# Minibinder replacements against a SigE family sigma factor

The target is a SigE family RNA polymerase sigma factor from Ilumatobacter sp.

Target sequence: MIVHAAELPQGDPVRSLRLVADNTRAGSARSGIVALYEAEFRGVARLAYLLCGDTQQADDLAHDAFVRLYEHWDRVQEPERRLAYLRSIVVNLAHSAHRRKATARRHSHAPMLAVGGAAASAEDEALQRTSRPDVMAALATLPDRQRTAVVLRHWLRMTEGEIAEAMGCSVGSVRTHVARGHQTLAQRLGGIR

Starting binder: MSEKEKAIELLLQASIVYREIKKNGIEPYKEEFKELLEEIRKAKIGENVESILDSYEEFLRKV

Here is the predicted structure of the unmutated complex.
Amino acid sequence: MIVHAAELPQGDPVRSLRLVADNTRAGSARSGIVALYEAEFRGVARLAYLLCGDTQQADDLAHDAFVRLYEHWDRVQEPERRLAYLRSIVVNLAHSAHRRKATARRHSHAPMLAVGGAAASAEDEALQRTSRPDVMAALATLPDRQRTAVVLRHWLRMTEGEIAEAMGCSVGSVRTHVARGHQTLAQRLGGIR
Amino acid sequence: MSEKEKAIELLLQASIVYREIKKNGIEPYKEEFKELLEEIRKAKIGENVESILDSYEEFLRKV
């Protein structure tokens, strides 16, 4: 069972927009979310891409995570907690997107999503080149929690404690997911180290 | 705040409106959404924002 990192509040769309506009503090709150967006958007999009395998969706998922953080900005005050919250949101969104993509392939003849779509910058191209199609295909076959643990551990170099927080599970569960996911990848790719 | 930074915040607001459009239909929000997108386009935008803005503008043209 995947433990959800956070559940976002639901509200009247029109009234929520007005409340956000009315309650946004001039200067510091807007500067904070914008600064974090500029600093972290590419890293969050990289995480989304590694988890969902869809270049076109990765930016959308990363942006949606920032939208959700923006709505909760006053509830998450510490910078380190904000990044952890973003990562938890991306994990959940990417799993949902991955499941929809897998279902669509079974029910249609839609072409496989091309890896390495139009990159906006050199960093985007480097991400796509370092995430080879064979690696991405192998990652897509892992159960959600194994894929997430392996990506966070090996691509993002997070500690087991940080991974446990992002996934909402114990450190022991993280170790198990990494070991099982790594074993499967090693079998399919001849070693991922 | 720079024009790029203003555009990022406006895009976050537009994304909230877009989500509500998808849930509730466009008519209560159409003019607000259009005005937000126009203001974002006028601001100097970065590459990470442009593709999202393009998709919203295409959506608006189809409705």

Every structure and binding outcome here is predicted by computation, and none is measured.

## 1. I16Y

Q: Following I16Y, how does predicted binding compare with that of the parent sequence, the best design so far?

A: It is worse. In binder helix 1, tyrosine meets the same target residues as isoleucine: Val67, Tyr70 and Glu71. The binder shifts, however, and its Leu12 leaves target Tyr37, suggesting the ring is too bulky.

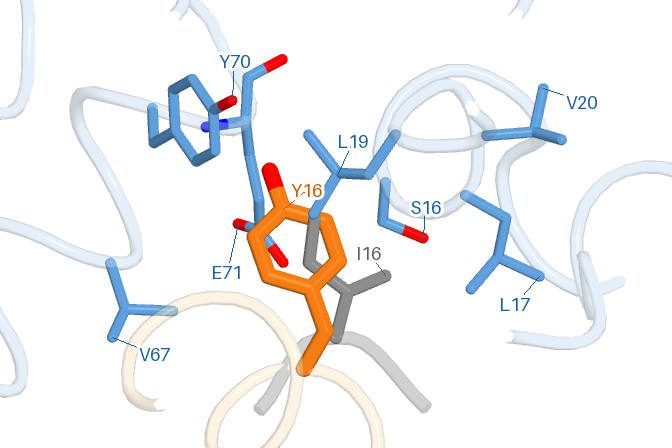
I16Y near target Val67, Tyr70 and Glu71, with the old side chain gray, the new one orange and target residues blue. Here and below, any dashes link polar atoms that lie close in one sampled model; the description keeps to bonds found in a majority of the models.

## 2. P28K/N48H

Q: Is the P28K/N48H mutant predicted to be a stronger binder?

A: Yes, and it becomes the parent sequence. In a binder loop, Lys28 forms a salt bridge with target Asp12, where proline had no steady contact. In helix 3, His48 keeps asparagine's contact with target Phe41 and adds Tyr37. The pose shifts too, and neither replacement can be credited alone.

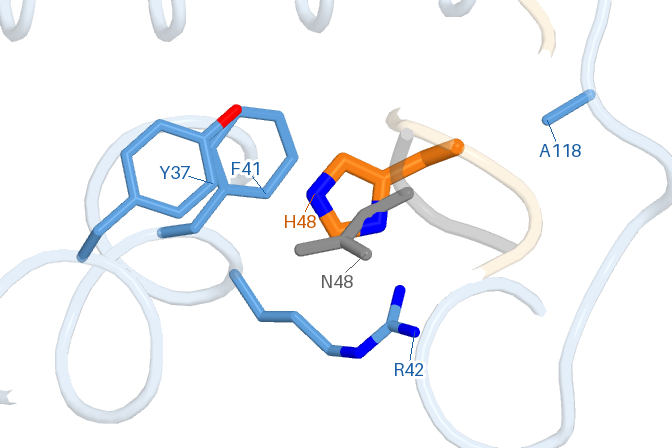
N48H beside target Tyr37 and Phe41.

## 3. K6E/L12M

Q: What does K6E/L12M do to the predicted strength of the complex?

A: It weakens it. Both replacements lie in helix 1. Glu6 loses lysine's hydrogen bond to the backbone of target Arg25, while Met12 keeps leucine's largely hydrophobic partners. The lost bond or methionine's flexibility could be responsible.

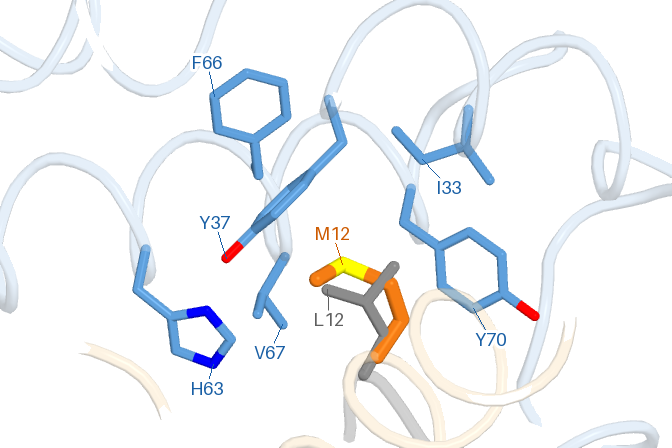
L12M among target Ile33, Tyr37, Phe66, Val67 and Tyr70, with the old binder laid onto the new pose.

## 4. E9Q

Q: With E9Q, how does modelled binding compare with the parent sequence's?

A: It is worse. From helix 1, Glu9 hydrogen-bonds to target Thr24, Tyr70 and the Arg30 backbone. Glutamine is similar in size yet only grazes the target, so this network probably needs the charged carboxylate.

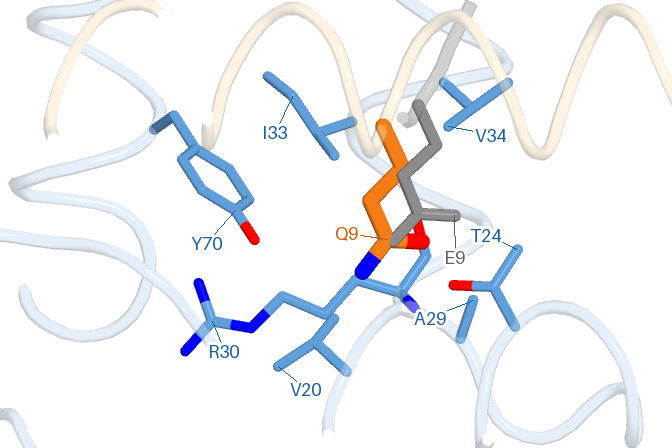
E9Q near target Thr24, Arg30 and Tyr70.

## 5. K22Q

Q: Is the K22Q mutant expected to bind more strongly?

A: No, about as well, and the parent sequence stays. Neither side chain at this helix 1 position steadily touches the target. Nearby, binder Arg19 gains a salt bridge with target Asp64 but also approaches the like-charged Arg68.

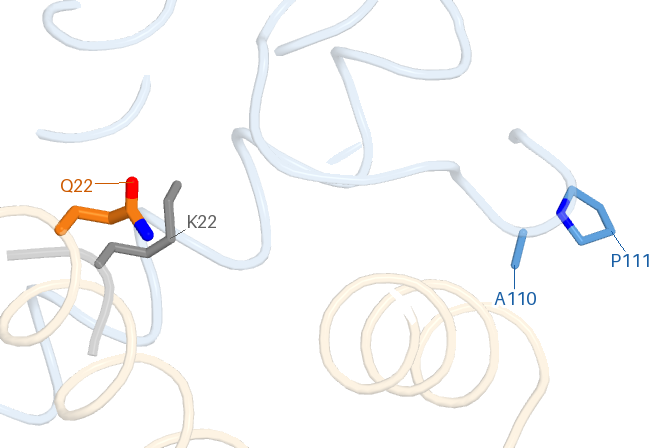
K22Q with target Ala110 and Pro111.

## 6. K4I

Q: How does K4I affect the computed strength of the complex?

A: It weakens it greatly, leaving no reliable pose. Lys4, early in helix 1, forms a salt bridge with target Glu38. Isoleucine cannot pair with that charge, which may explain the loss.

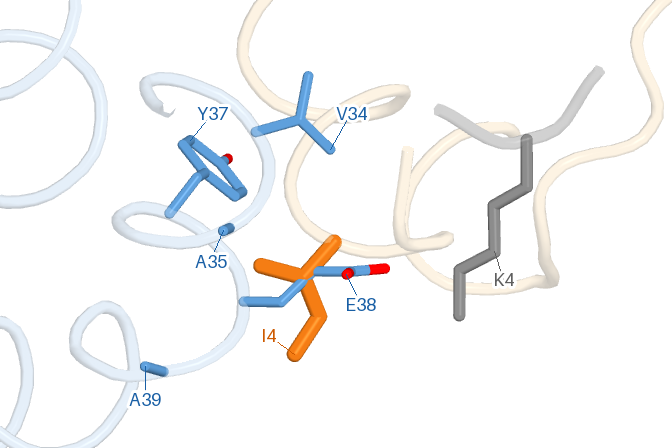
K4I near target Glu38, with the mutant laid onto the earlier pose.

## 7. E9D

Q: After E9D, how does the binder compare with the parent sequence in predicted binding?

A: It binds worse. Aspartate forms a salt bridge with target Arg30 but lacks glutamate's hydrogen bonds, presumably because it is shorter. Together with E9Q, this suggests that both reach and charge matter.

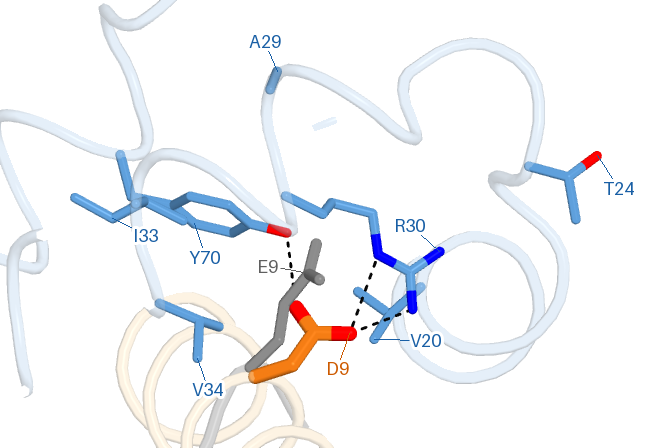
E9D near target Thr24, Arg30, Val34 and Tyr70.

## 8. Y29I

Q: Does Y29I give a stronger binder in the prediction?

A: No, a far weaker one. The binder's loop residue Tyr29 rests on target Val14, and isoleucine adds Pro13 and Leu17. But the binder moves, and its Glu9 loses the bond to the target's Arg30 backbone. The local gain may cost a better overall fit.

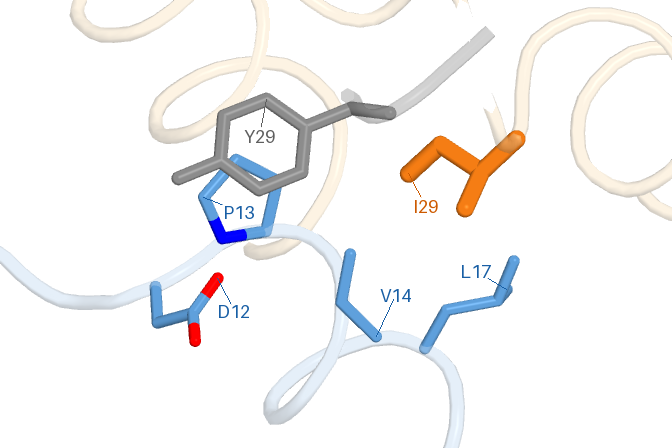
Y29I beside target Pro13, Val14 and Leu17.

## 9. Q13A/S51P

Q: What is the predicted effect of Q13A/S51P on the complex?

A: It is weakened. In helix 1, Gln13 lies against target Leu17, Val20 and Ala21 and hydrogen-bonds to Thr24 and Tyr70, whereas alanine only brushes Tyr70. Pro51 loses serine's faint contact with target Ala118 and may distort helix 3. Either replacement could be at fault.

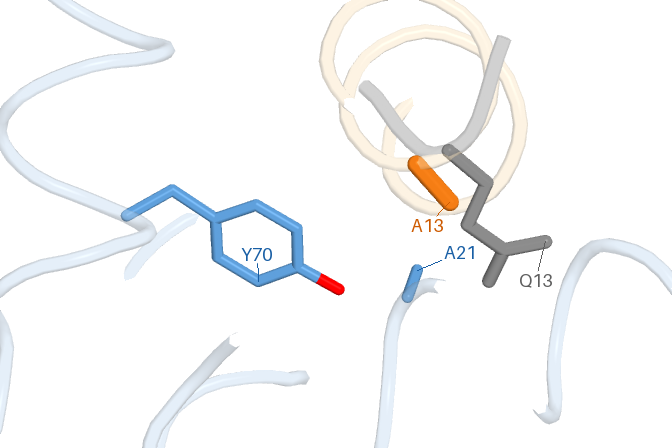
Q13A with target Ala21 and Tyr70, the old binder laid onto the new pose.

## 10. R19E

Q: Following R19E, how does expected binding compare with the parent sequence's?

A: It is far worse. Arg19 in helix 1 forms a salt bridge with target Glu71, which glutamate would probably repel. The mutant adopts a different pose, with Glu19 just grazing target Tyr49.

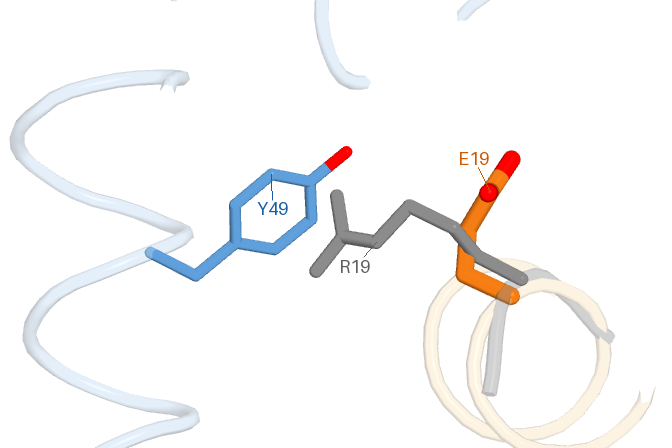
R19E near target Tyr49, with the old binder laid onto the new pose.

## 11. A43L

Q: Is the A43L mutant a stronger binder, as modelled?

A: Yes, and it becomes the parent sequence. Neither alanine nor leucine at this loop position steadily touches the target, and the contacts do not explain the gain. Leucine may help the binder's own packing.

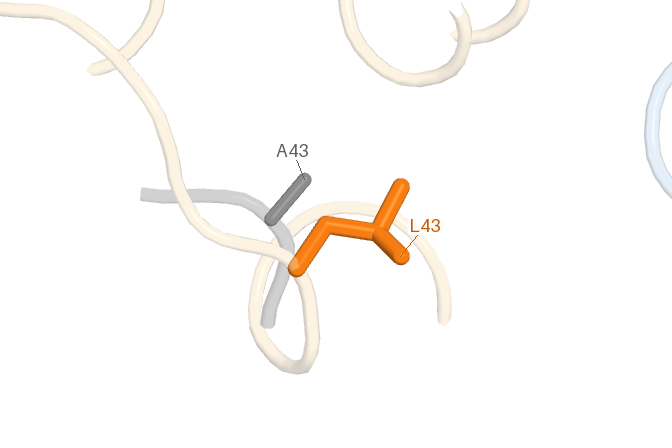
A43L, with no target residue close enough to draw.

## 12. Q13F/K28Y

Q: What does Q13F/K28Y do to the complex's predicted strength?

A: It weakens it greatly. Phe13 touches target Leu17 and Arg18 but cannot make glutamine's hydrogen bonds, and binder Glu9 loses contacts too. Position 28 has no steady partner before or after, Lys28 having lost its salt bridge in the parent sequence. That points toward Q13F without isolating it.

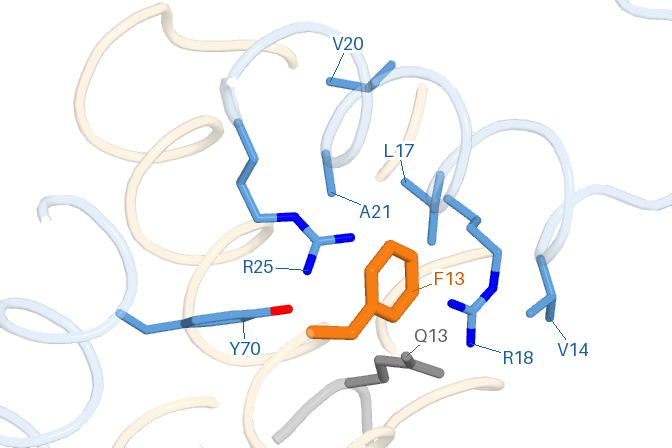
Q13F near target Leu17, Arg18 and Tyr70.

## 13. K6M/E39T

Q: With K6M/E39T, how does computed binding compare with the parent sequence's?

A: It is worse. Binder Lys6 bonds to the backbone of target Arg25, while Glu39 in helix 2 pairs with that arginine's charge. Met6 only skims target Thr24 and Thr39 has no steady partner. Releasing Arg25 is a plausible cause, though the two losses cannot be separated.

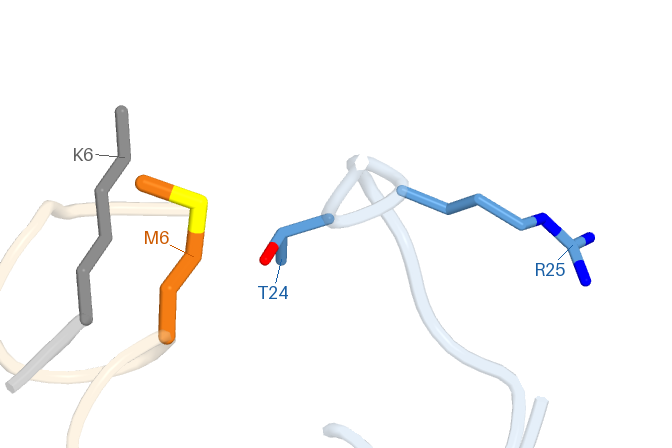
K6M beside target Thr24 and Arg25.

## 14. L36N

Q: Is L36N predicted to make a stronger binder?

A: No, a much weaker one. Leu36 in helix 2 has no steady target contact. Asparagine reaches target Leu17, but the pose shifts and binder Glu9 and Gln13 each lose a hydrogen bond. Leucine may support the fold that positions them.

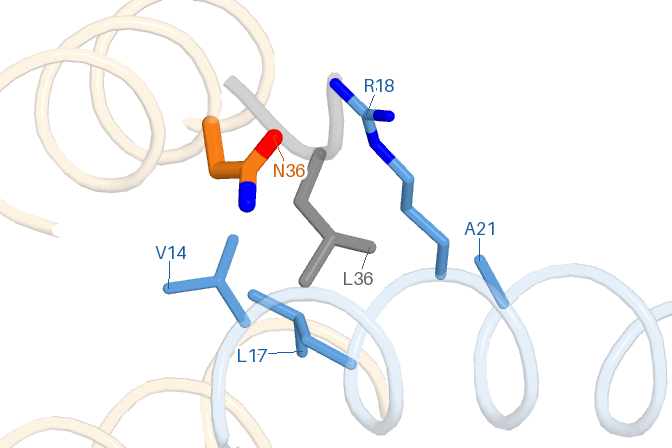
L36N near target Leu17 and Ala21.

## 15. M1K

Q: How does M1K change the modelled strength of the complex?

A: It weakens it. The binder's terminal methionine brushes target Thr24 and Ser31, and lysine makes no steady contact. The pose shifts and binder Glu39 loses its salt bridge to target Arg25, though the link to position 1 is unclear.

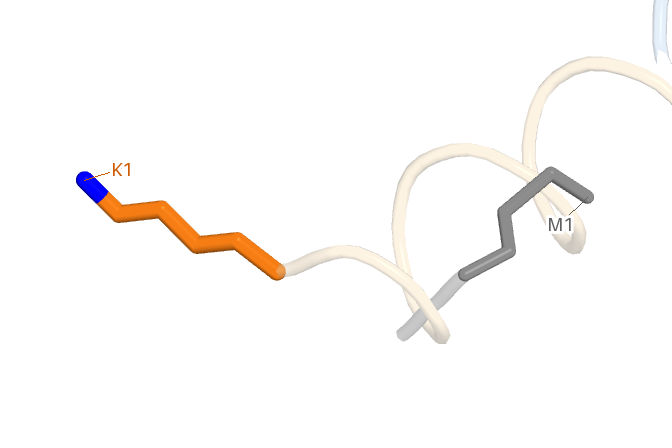
M1K, with the old binder laid onto the new pose and no target residue close enough to draw.

## 16. E9P/Q13K

Q: After E9P/Q13K, how does predicted binding compare with the parent sequence's?

A: It is far worse, and no dependable pose emerges. The replacements remove both binder side chains that hydrogen-bond to target Tyr70. Proline may also kink helix 1, and lysine brings charge to a partly hydrophobic patch. Their separate effects are unknown.

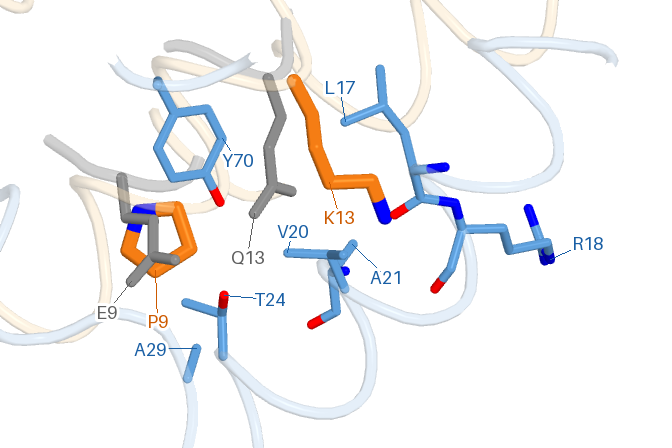
E9P/Q13K near target Thr24 and Tyr70, with the mutant laid onto the earlier pose.

## 17. M1I/L11Q

Q: Is the M1I/L11Q mutant expected to be a stronger binder?

A: No, it is far weaker. Ile1 loses methionine's light contacts. In helix 1, Gln11 keeps leucine's contact with target His63, adds Met112 and Leu113, and bonds to the Leu113 backbone. Yet binder Ile52 leaves His63, so a polar residue may disturb the packing here, although M1I could contribute.

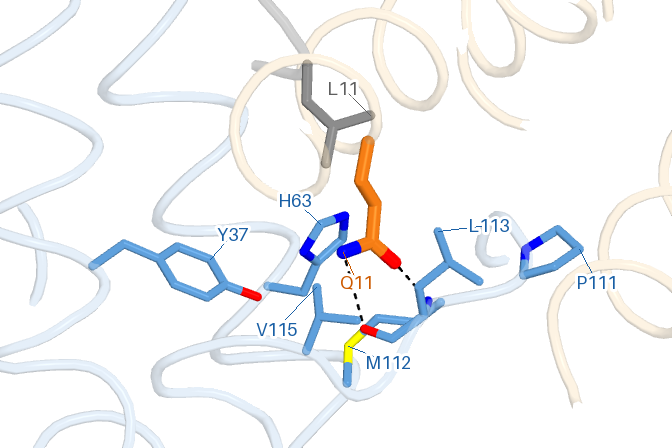
L11Q near target His63, Met112 and Leu113.

## What this target wants

The best design is mutant 11, which carries P28K/A43L/N48H. It has a confidently modelled interface and is predicted to bind far better than the starting binder.

Final binder: MSEKEKAIELLLQASIVYREIKKNGIEKYKEEFKELLEEIRKLKIGEHVESILDSYEEFLRKV

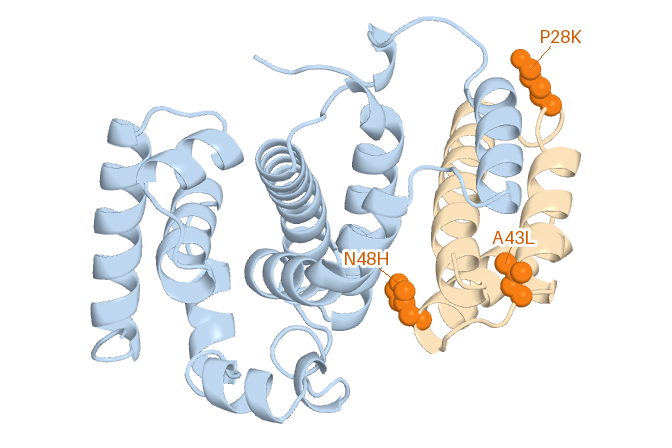
The final complex, with the target pale blue, the binder pale orange and side chains that differ from the start as orange spheres.

The predictions favor an interface carried by helix 1. The binder's aliphatic Ile8, Leu11, Leu12 and Ile16 cover a target surface that includes Val34, Tyr37, His63, Phe66, Val67 and Tyr70. Beside them, position 9 appears to need glutamate's length and charge, and Gln13 joins it in hydrogen-bonding to target Tyr70.

Around this center, the predictions favor binder Arg19 opposite target Glu71, Lys6 and Glu39 at target Arg25, Tyr29 on target Val14, and His48 against target Tyr37 and Phe41. They also favor lysine at binder position 4 and leucine at 36 and 43, although none has a steady contact in the final model.

They disfavor a bulky ring at binder position 16, reversed charge at 19, and loss of the polar side chains at 9 and 13. Extra contacts are no guarantee: at 29 and 36 they come with a shifted pose, lost hydrogen bonds and much weaker predicted binding.